Nanobody substitutions against a CsgH-like protein from Methylorubrum

An arginine ringed by charged binder side chains, some acidic and some basic, is the most distinctive residue of this site on the CsgH-like domain-containing protein from Methylorubrum. It lies on a face of β-strands where other arginines are interspersed with hydrophobic and acidic residues. The binder is a nanobody (VHH) of 114 residues. All structures and outcomes here are computed rather than measured, with effects on binding judged by how a model scores the interface.

Target sequence: MPADLPPPPLACSLSEHRAGMQVEILAEIRANSVQRGLYRLRVMKDGPSGRTQVSQQAAFSLEPGAVARMHRVSLSMERQARYRAVLIVEAGDQATYRCERSGPEAADPL

Starting nanobody: QVQLVESGGGLVQVGGSLRLSCVVSGSSFSDGDIGWYRQAPGKRREMVADIVFGIIIRYAGSVKGRFTISRDNAKKTSYLQMNNVKPEDTGVYYCRLASLWDYWGQGTQVTVSS

This is the structural model for those sequences.
């Protein structure tokens, strides 16, 4: 049941999922109205084994209630490695949205 | 070692203009997203403007149409042109370079007087 007022017709998110020795980054765009635009995703990783940058960009077109999921970005997370992901969403003539996430999240402290 | 040094702050009359500069030293300028944030007394630091992926410019709604961010890659410098300033623009303005890590300057005070 939606409880929110719809002042953001569009929302973006970045999530991190651990998959063994790798970290997967998933980027999503959710629409509360018809939305068209472009997205750009940049994921930077640096660590003892080197630096990597992955970039994706594409157009999207969403109906209300739809979710666009970008291709997962898989990163090897050796000890002391870190990443930052930035997602920019340009929807029509609306504001440009920025979502960001850094990690990995702290190793499970328990 | 990355350092960010802001300059150009000061006292400015309501409706006036001021230009802030941020000089970045070190090797990271072209790797990151350059931006300007501000903090009023008793408030959280908020984004004012940034340049993302080298070409995408964003503004907070409260400054859109009045402020302009730019960069000079040869000088490793970002500028914030502040026009038609309002009392709510008073605060400490910080330059941010957001690459793998966040780098912040020490800030420059802007005070808008009536």
């Amino acid at each position: 049941m939606p409880a929110d007022l719809p002042p953001p017709p569009l929302a973006c998110s970045l999530s991190e999922h651990r998959a063994g020795m790798q970290v997967e980054i998933l980027a999503e765009i959710r629409a509360n109205s018809v939305q068209r635009g472009l997205y750009r995703l940049r994921v930077m990783k640096d660590g003892p084994s080197g630096r990597t940058q992955v970039s994706q960009q594409a157009a999207f077109s969403l109906e209300p209630g739809a979710v666009a999921r970008m291709h997962r970005v898989s990163l090897s997370m050796e000890r002391q490695a870190r990443y930052r992901a930035v997602l920019i969403v340009e929807a029509g003539d609306q504001a440009t949205y920025r979502c960001e996430r850094s990690g990995p999240e702290a190793a499970d402290p328990l | 070692q990355v350092q960010l040094v802001e300059s150009g702050g000061g006292l400015v009359q309501v409706g006036g203009s001021l230009r802030l500069s941020c000089v970045v030293s070190g090797s990271s300028f072209s790797d990151g997203d350059i931006g300007w944030y501000r903090q009023a007394p008793g408030k959280r630091r908020e984004m004012v403007a940034d340049i993302v992926f080298g070409i995408i410019i964003r503004y907070a709604g409260s400054v859109k149409g009045r402020f302009t961010i730019s960069r000079d890659n040869a000088k490793k410098t970002s500028y914030l042109q502040m026009n038609n300033v309002k009392p709510e623009d008073t605060g400490v303005y910080y330059c941010r370079l957001a690459s793998l890590w966040d780098y912040w300057g020490q800030g420059t005070q802007v005070t808008v007087s009536s």

Numbering is sequential along each chain and follows no antibody scheme. A script chooses the substitutions, all of them in the nanobody. Each variant is built on and compared with the reference, the best design so far, which at first is the starting nanobody.

With Phe53→Pro/Ser99→Thr/Asp102→Asn, the modelled interaction gets much weaker. In the reference, Phe53 of CDR2 rests on target Arg40, Leu41, Arg42, Val86 and Ile88. In CDR3, Ser99 makes a backbone hydrogen bond to target Arg84, and Asp102 forms a salt bridge with the same arginine. The variant cannot be placed reliably, so its contacts are unknown. Losing either the aromatic ring or the negative charge could be responsible.

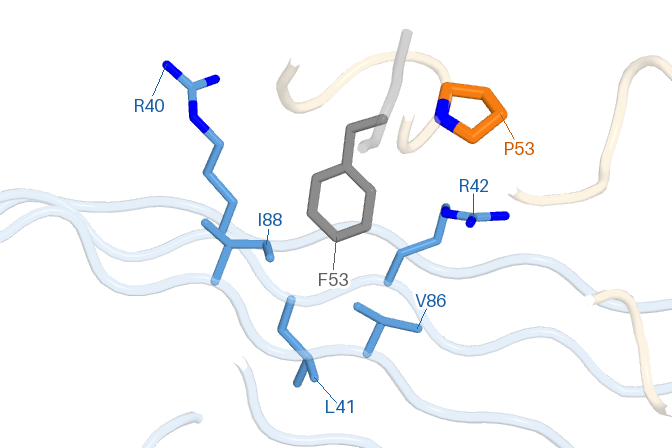
Phe53→Pro is shown with the old side chain in gray, the new one in orange, and target Arg40, Leu41, Arg42, Val86 and Ile88 in blue. Each close-up shows one of several predicted models, with close polar atoms joined by dashes; the discussion ignores those that don't recur across predictions.

Phe53→Gly/Arg58→Asn/Ser99→Tyr is far inferior by the score, and no dependable complex emerges. Glycine strips away the side chain at binder position 53, while asparagine shortens a CDR2 residue that lies against target Thr96 and Arg98. Lost packing is a plausible cause, but it cannot be separated from the effect of the new CDR3 tyrosine.

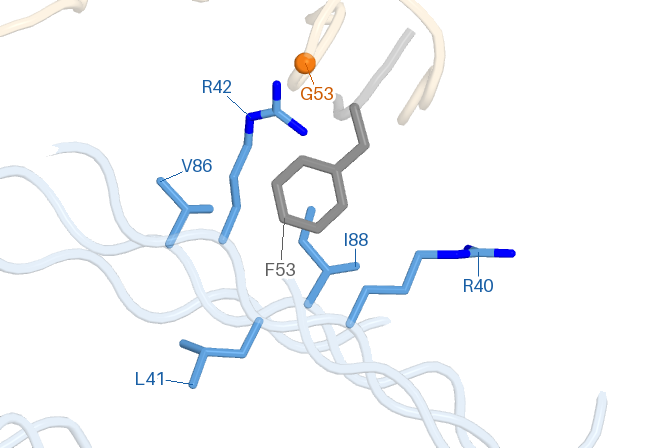
Phe53→Gly is shown among target Arg40, Leu41, Arg42, Val86 and Ile88.

Phe53→Tyr alone makes the modelled interaction much weaker, leaving the binding geometry uncertain. Tyrosine keeps the ring and adds only a hydroxyl. This suggests that the patch around target Leu41, Val86 and Ile88 fits phenylalanine closely and offers either no room or no hydrogen-bond partner for a polar tip.

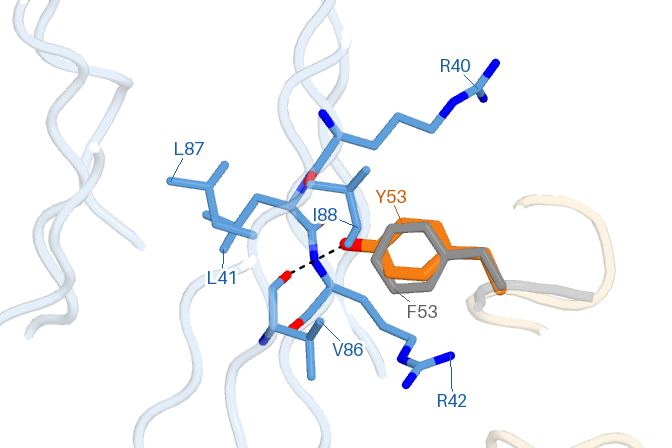
Phe53→Tyr appears with target Arg40, Leu41, Arg42, Val86, Leu87 and Ile88.

The variant Asp31→Gly/Phe53→Val/Leu100→Phe scores far below the reference. It removes the salt bridge between CDR1 Asp31 and target Arg51, shrinks the CDR2 ring to a short branched group, and enlarges a CDR3 leucine that sits against target Asp46, Arg82 and Tyr83. There is no trustworthy pose to divide the blame, although the sensitivity of binder position 53 makes the valine a suspect.

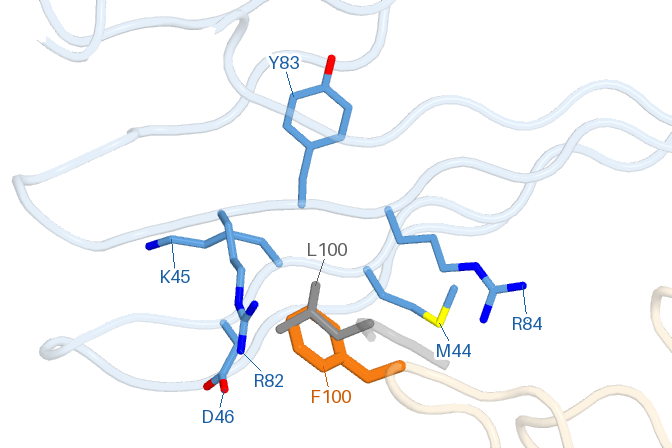
Leu100→Phe is drawn beside target Met44, Lys45, Asp46, Arg82, Tyr83 and Arg84.

For Asp33→Tyr/Ile56→Val/Ala98→Ile, the modelled interaction weakens sharply. In the reference, CDR1 Asp33 pairs with target Arg42 and Arg98, CDR2 Ile56 leans on target Arg40 and Ile88, and CDR3 Ala98 only grazes target Arg42, Arg84 and Arg98. The model finds no convincing placement for the variant. Exchanging an acid between arginines for a bulky neutral ring is probably costly, though the other substitutions may contribute.

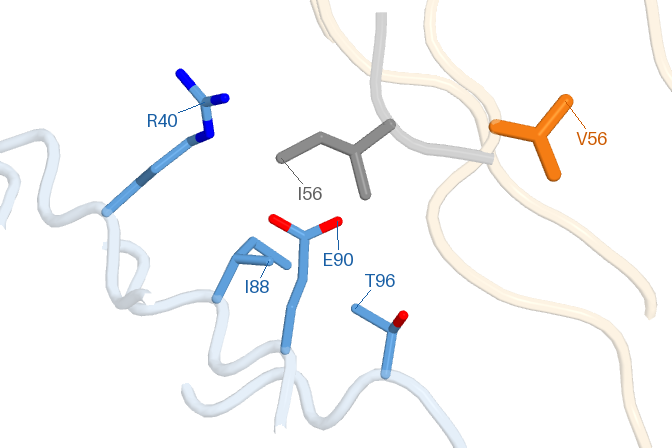
Ile56→Val is laid onto the reference pose, near target Arg40, Ile88, Glu90 and Thr96.

Arg58→Asp/Leu100→Ile/Trp101→Arg is inferior by the score. Binder Asp58 removes a close approach of like charges at target Arg98, but it hardly reaches that residue and gives up the contact with target Thr96. Binder Ile100 keeps target Asp46 and Arg82, adds Met44 and Lys45, and loses Tyr83. Binder Arg101 lies against target Arg82 as the tryptophan does, but now sets one positive charge beside another. Elsewhere, binder Asp33 loses its salt bridge to target Arg98. The repulsion and lost contacts seem to outweigh the new packing.

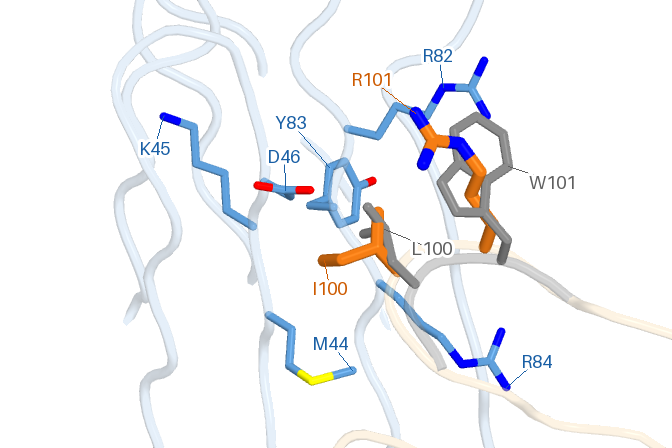
Leu100→Ile/Trp101→Arg is shown with target Met44, Lys45, Asp46, Arg82, Tyr83 and Arg84.

Asp50→Ser/Phe53→Ile/Ile56→Val gives a much weaker modelled interaction and no settled pose. All the substitutions fall in CDR2. Serine cannot replace the salt bridge from binder Asp50 to target Arg98, and the other two reduce the hydrophobic bulk over target Arg40 and Ile88. Charge pairing and packing may therefore suffer together.

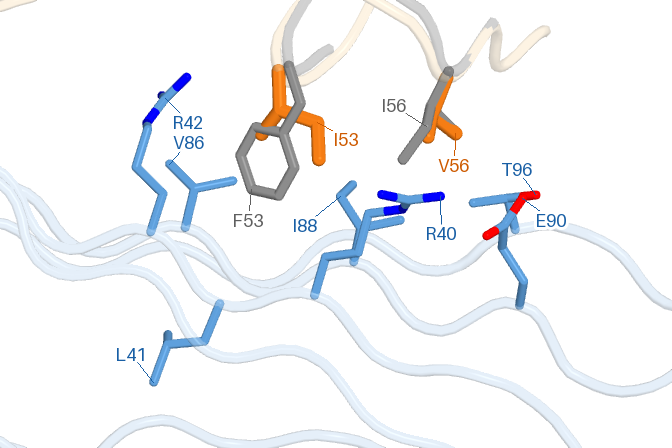
Phe53→Ile/Ile56→Val is overlaid on the reference pose, with target residues including Arg40, Arg42, Val86 and Ile88.

Asp31→Tyr/Asp33→Ser/Ser99→Arg proves far inferior by the score. CDR1 loses the acids that pair with target Arg51, Arg42 and Arg98, and CDR3 gains a positive charge near target Arg84. The new contacts cannot be read with confidence, but such a shift toward positive charge is expected to suit an arginine-rich face poorly.

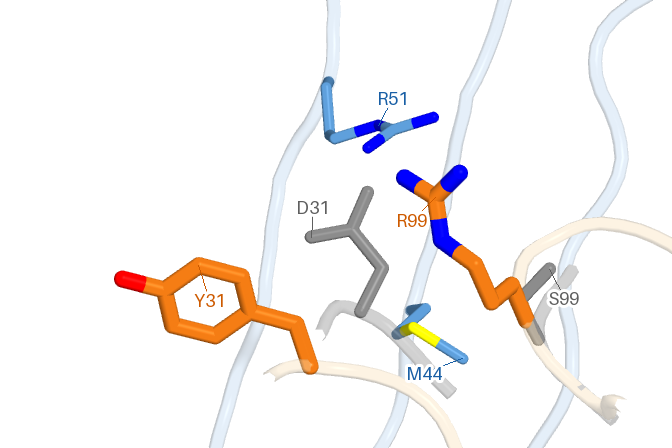
Asp31→Tyr/Ser99→Arg is superimposed on the reference pose beside target Met44 and Arg51.

With Ala98→Tyr as the only substitution, the modelled interaction gets far weaker. The small binder alanine makes just glancing contact with target Arg42, Arg84 and Arg98, and the tyrosine variant has no reliable placement. A light contact need not mean a cavity waiting to be filled, and a broad, rigid ring may fit badly among these charged side chains.

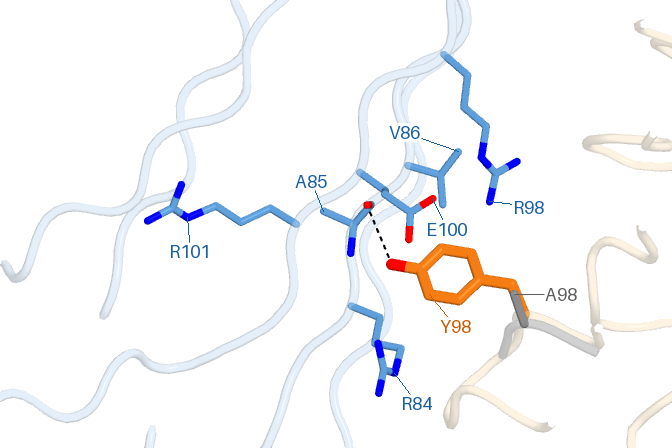
Binder Ala98→Tyr appears with target Arg84, Ala85, Val86, Arg98, Glu100 and Arg101.

Arg58→Tyr, also a single substitution, is greatly inferior by the score, and the complex becomes uncertain. Binder Arg58 sits close to the like charge of target Arg98, yet it also packs against that residue and target Thr96. Together with the asparagine and aspartate variants, this result suggests that its long, flexible side chain is worth more than the repulsion costs.

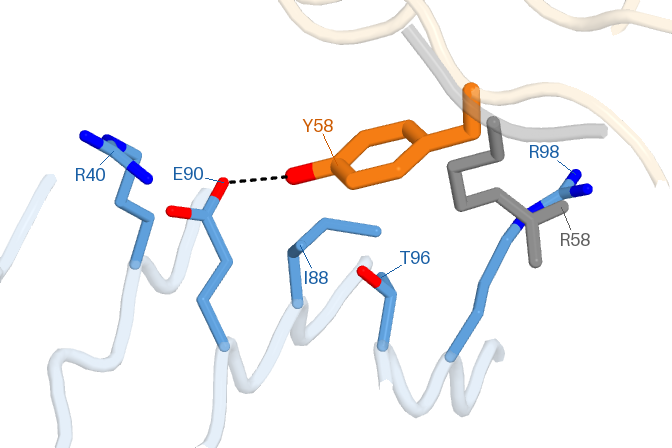
Arg58→Tyr is drawn with target Arg40, Ile88, Glu90, Thr96 and Arg98.

Asp50→Glu/Val52→Thr/Ile56→Glu weakens the modelled interaction by a wide margin. It lengthens the acid paired with target Arg98 and puts polar groups in place of binder Val52 and Ile56, both of which touch target Ile88. Poorer cover for that hydrophobic residue is one possible reason and a displaced salt bridge is another, but no credible pose is available to distinguish them.

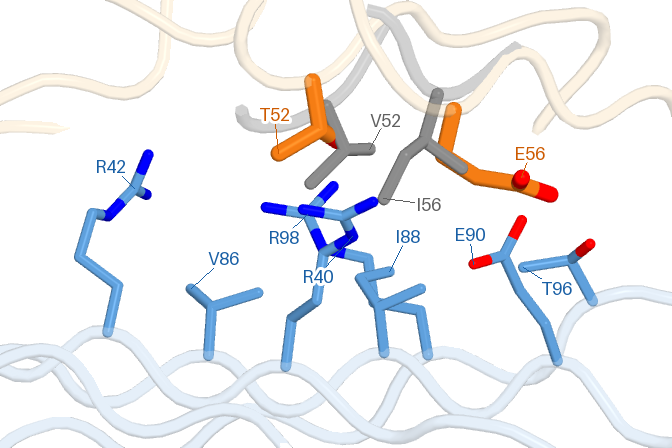
Val52→Thr/Ile56→Glu is laid onto the reference pose, with target residues including Arg40, Val86, Ile88 and Arg98.

With Ala98→Arg/Ser99→Tyr/Leu100→Val, the modelled interaction gets stronger, and this variant becomes the reference. Binder Arg98 reaches target Glu100 to form a salt bridge, and it packs along target Arg84 with a backbone hydrogen bond, despite the nearby positive charges of target Arg84 and Arg98. Binder Tyr99 retains the backbone bond to target Arg84 and adds packing on Met44. Binder Val100 keeps the leucine's partners and also meets target Met44 and Lys45.

The pose shifts as well. Binder Asp33 trades target Arg42 and Arg98 for Arg84, binder Trp101 gains a hydrogen bond to target Asp46, and binder Arg58 leaves target Thr96. Arginine may suit binder position 98 better than tyrosine or isoleucine because it can bend and reach an acid, but the gain belongs to the three substitutions jointly.

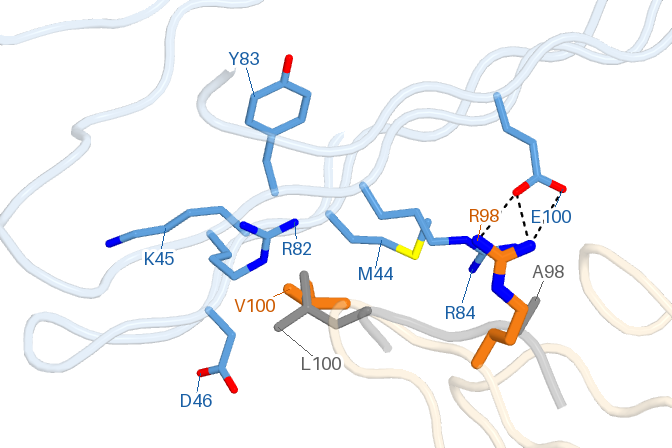
Ala98→Arg/Leu100→Val is shown with target Met44, Lys45, Asp46, Arg82, Tyr83, Arg84 and Glu100.

Val52→Gln/Tyr99→Glu/Val100→Asp is far inferior to the new reference by the score. Binder Val52 now only brushes target Val86, Ile88 and Arg98, whereas binder Tyr99 and Val100 both cover target Met44. The variant cannot be positioned with confidence. An aspartate at binder position 100 would sacrifice hydrophobic packing and sit beside target Asp46, which may explain part of the loss.

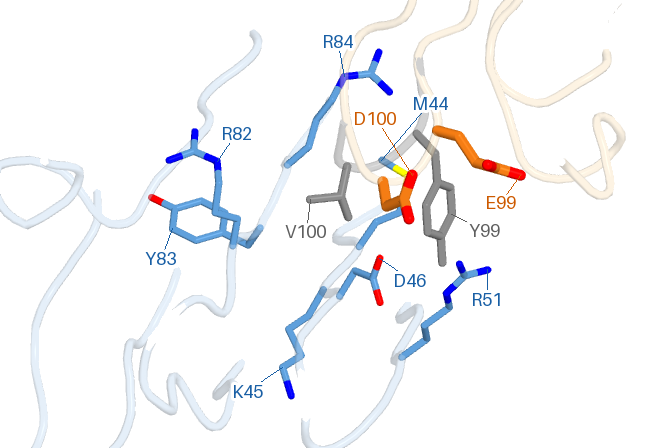
Tyr99→Glu/Val100→Asp is overlaid on the reference pose, with target residues including Met44, Asp46, Arg51 and Arg82.

Ile55→Asp strengthens the modelled interaction and is carried forward. The CDR2 isoleucine scarcely contacts target Arg40, while the aspartate forms a salt bridge with it. Because this substitution is made alone, it earns the credit. The likely reason is that it adds a charge pair where there is little packing to lose.

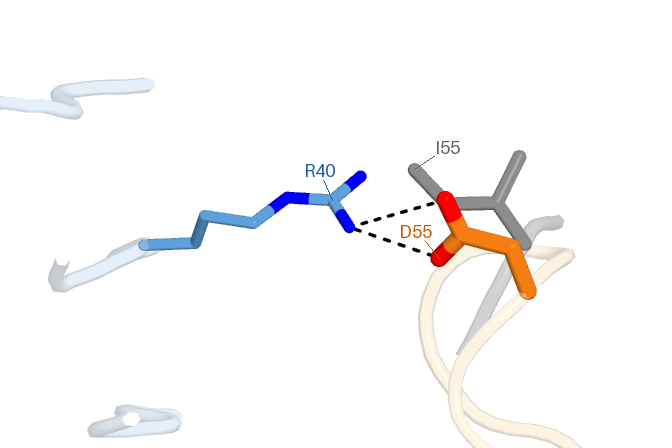
Ile55→Asp appears next to target Arg40.

Tyr99→Glu on its own leaves the modelled interaction essentially unchanged, so the reference keeps tyrosine. In that reference, binder Tyr99 lies against target Met44 and Arg51 and makes its backbone bond to Arg84. Glutamate exchanges these for a salt bridge with target Arg51. Meanwhile binder Asp33 regains target Arg42, and binder Phe53 picks up target Leu41. Gains and losses appear to cancel, which hints that the earlier three-substitution variant containing this glutamate suffers mainly from its other changes.

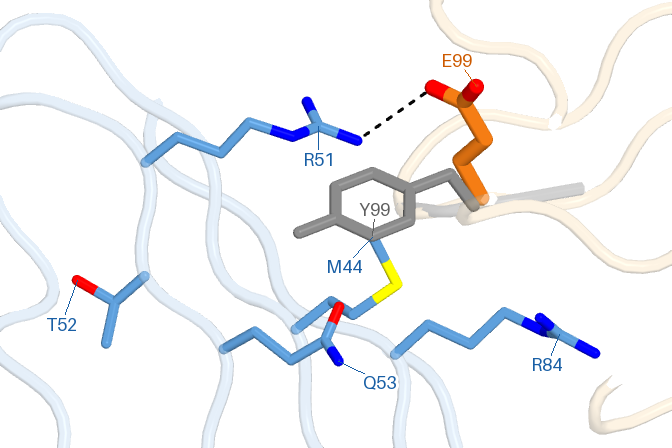
Tyr99→Glu is drawn with target Met44, Arg51, Thr52, Gln53 and Arg84.

Gly32→Ser/Ile34→Val/Ile56→Gln is superior by the score and becomes the reference. Binder Gln56 gives up the isoleucine's contact with target Arg40 but stays on Ile88, and it hydrogen-bonds to target Arg98 through both backbone and side chain. The two CDR1 positions have no persistent target contact before or after. Elsewhere, binder Asp33 recovers its salt bridge to target Arg42, binder Phe53 settles against target Leu41, and binder Tyr99 gains a hydrogen bond to target Gln53. Binder Arg98 is also no longer close to target Arg98. The glutamine offers the most direct explanation, but indirect help from CDR1 cannot be excluded.

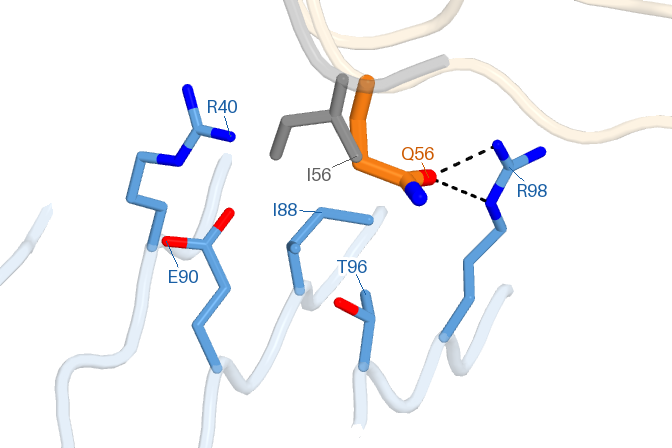
Ile56→Gln is shown with target Arg40, Ile88, Glu90, Thr96 and Arg98.

This last variant is the best overall, far superior to the start by the score and with a confidently predicted interface. It carries Gly32→Ser/Ile34→Val/Ile55→Asp/Ile56→Gln/Ala98→Arg/Ser99→Tyr/Leu100→Val.

Final nanobody: QVQLVESGGGLVQVGGSLRLSCVVSGSSFSDSDVGWYRQAPGKRREMVADIVFGDQIRYAGSVKGRFTISRDNAKKTSYLQMNNVKPEDTGVYYCRLRYVWDYWGQGTQVTVSS

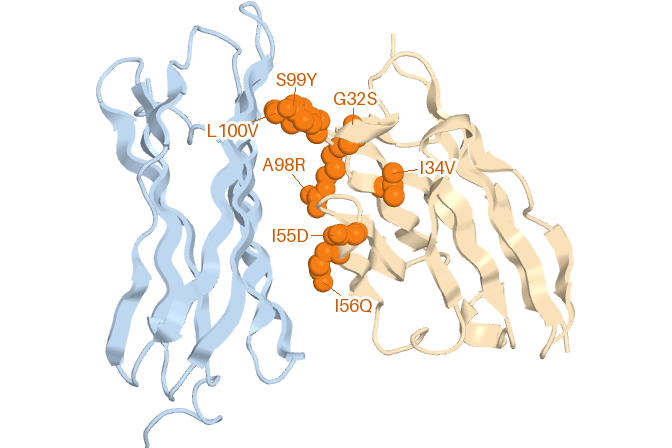
The whole final complex is shown with the target in pale blue, the binder in pale orange, and side chains that differ from the start as orange spheres.

Against this target, the predictions favor a closely fitted hydrophobic anchor surrounded by acids that each reach an arginine. The anchor is binder Phe53, over target Leu41, Val86 and Ile88 and the neighboring Arg40 and Arg42. Binder Asp33 pairs with target Arg42 and Arg84, binder Asp50 with target Arg98, and binder Asp55 with target Arg40. Binder Val52 and Arg58 pack against target Arg98, and a glutamine at binder position 56 can hydrogen-bond to it while still covering target Ile88.

In CDR3, the predictions favor Arg98, Tyr99 and Val100 as a set, supplying a long basic side chain for target Glu100 and packing around target Met44, with binder Trp101 against target Asp46 and Arg82. Binder position 99 also accepts glutamate. They argue against replacing binder Phe53, even with tyrosine, and against tyrosine at binder positions 58 or 98. Less certainly, since the evidence comes from combined substitutions, they disfavor removing the acids at binder positions 33 and 50, placing an acid beside target Asp46, or adding a positive charge beside target Arg82.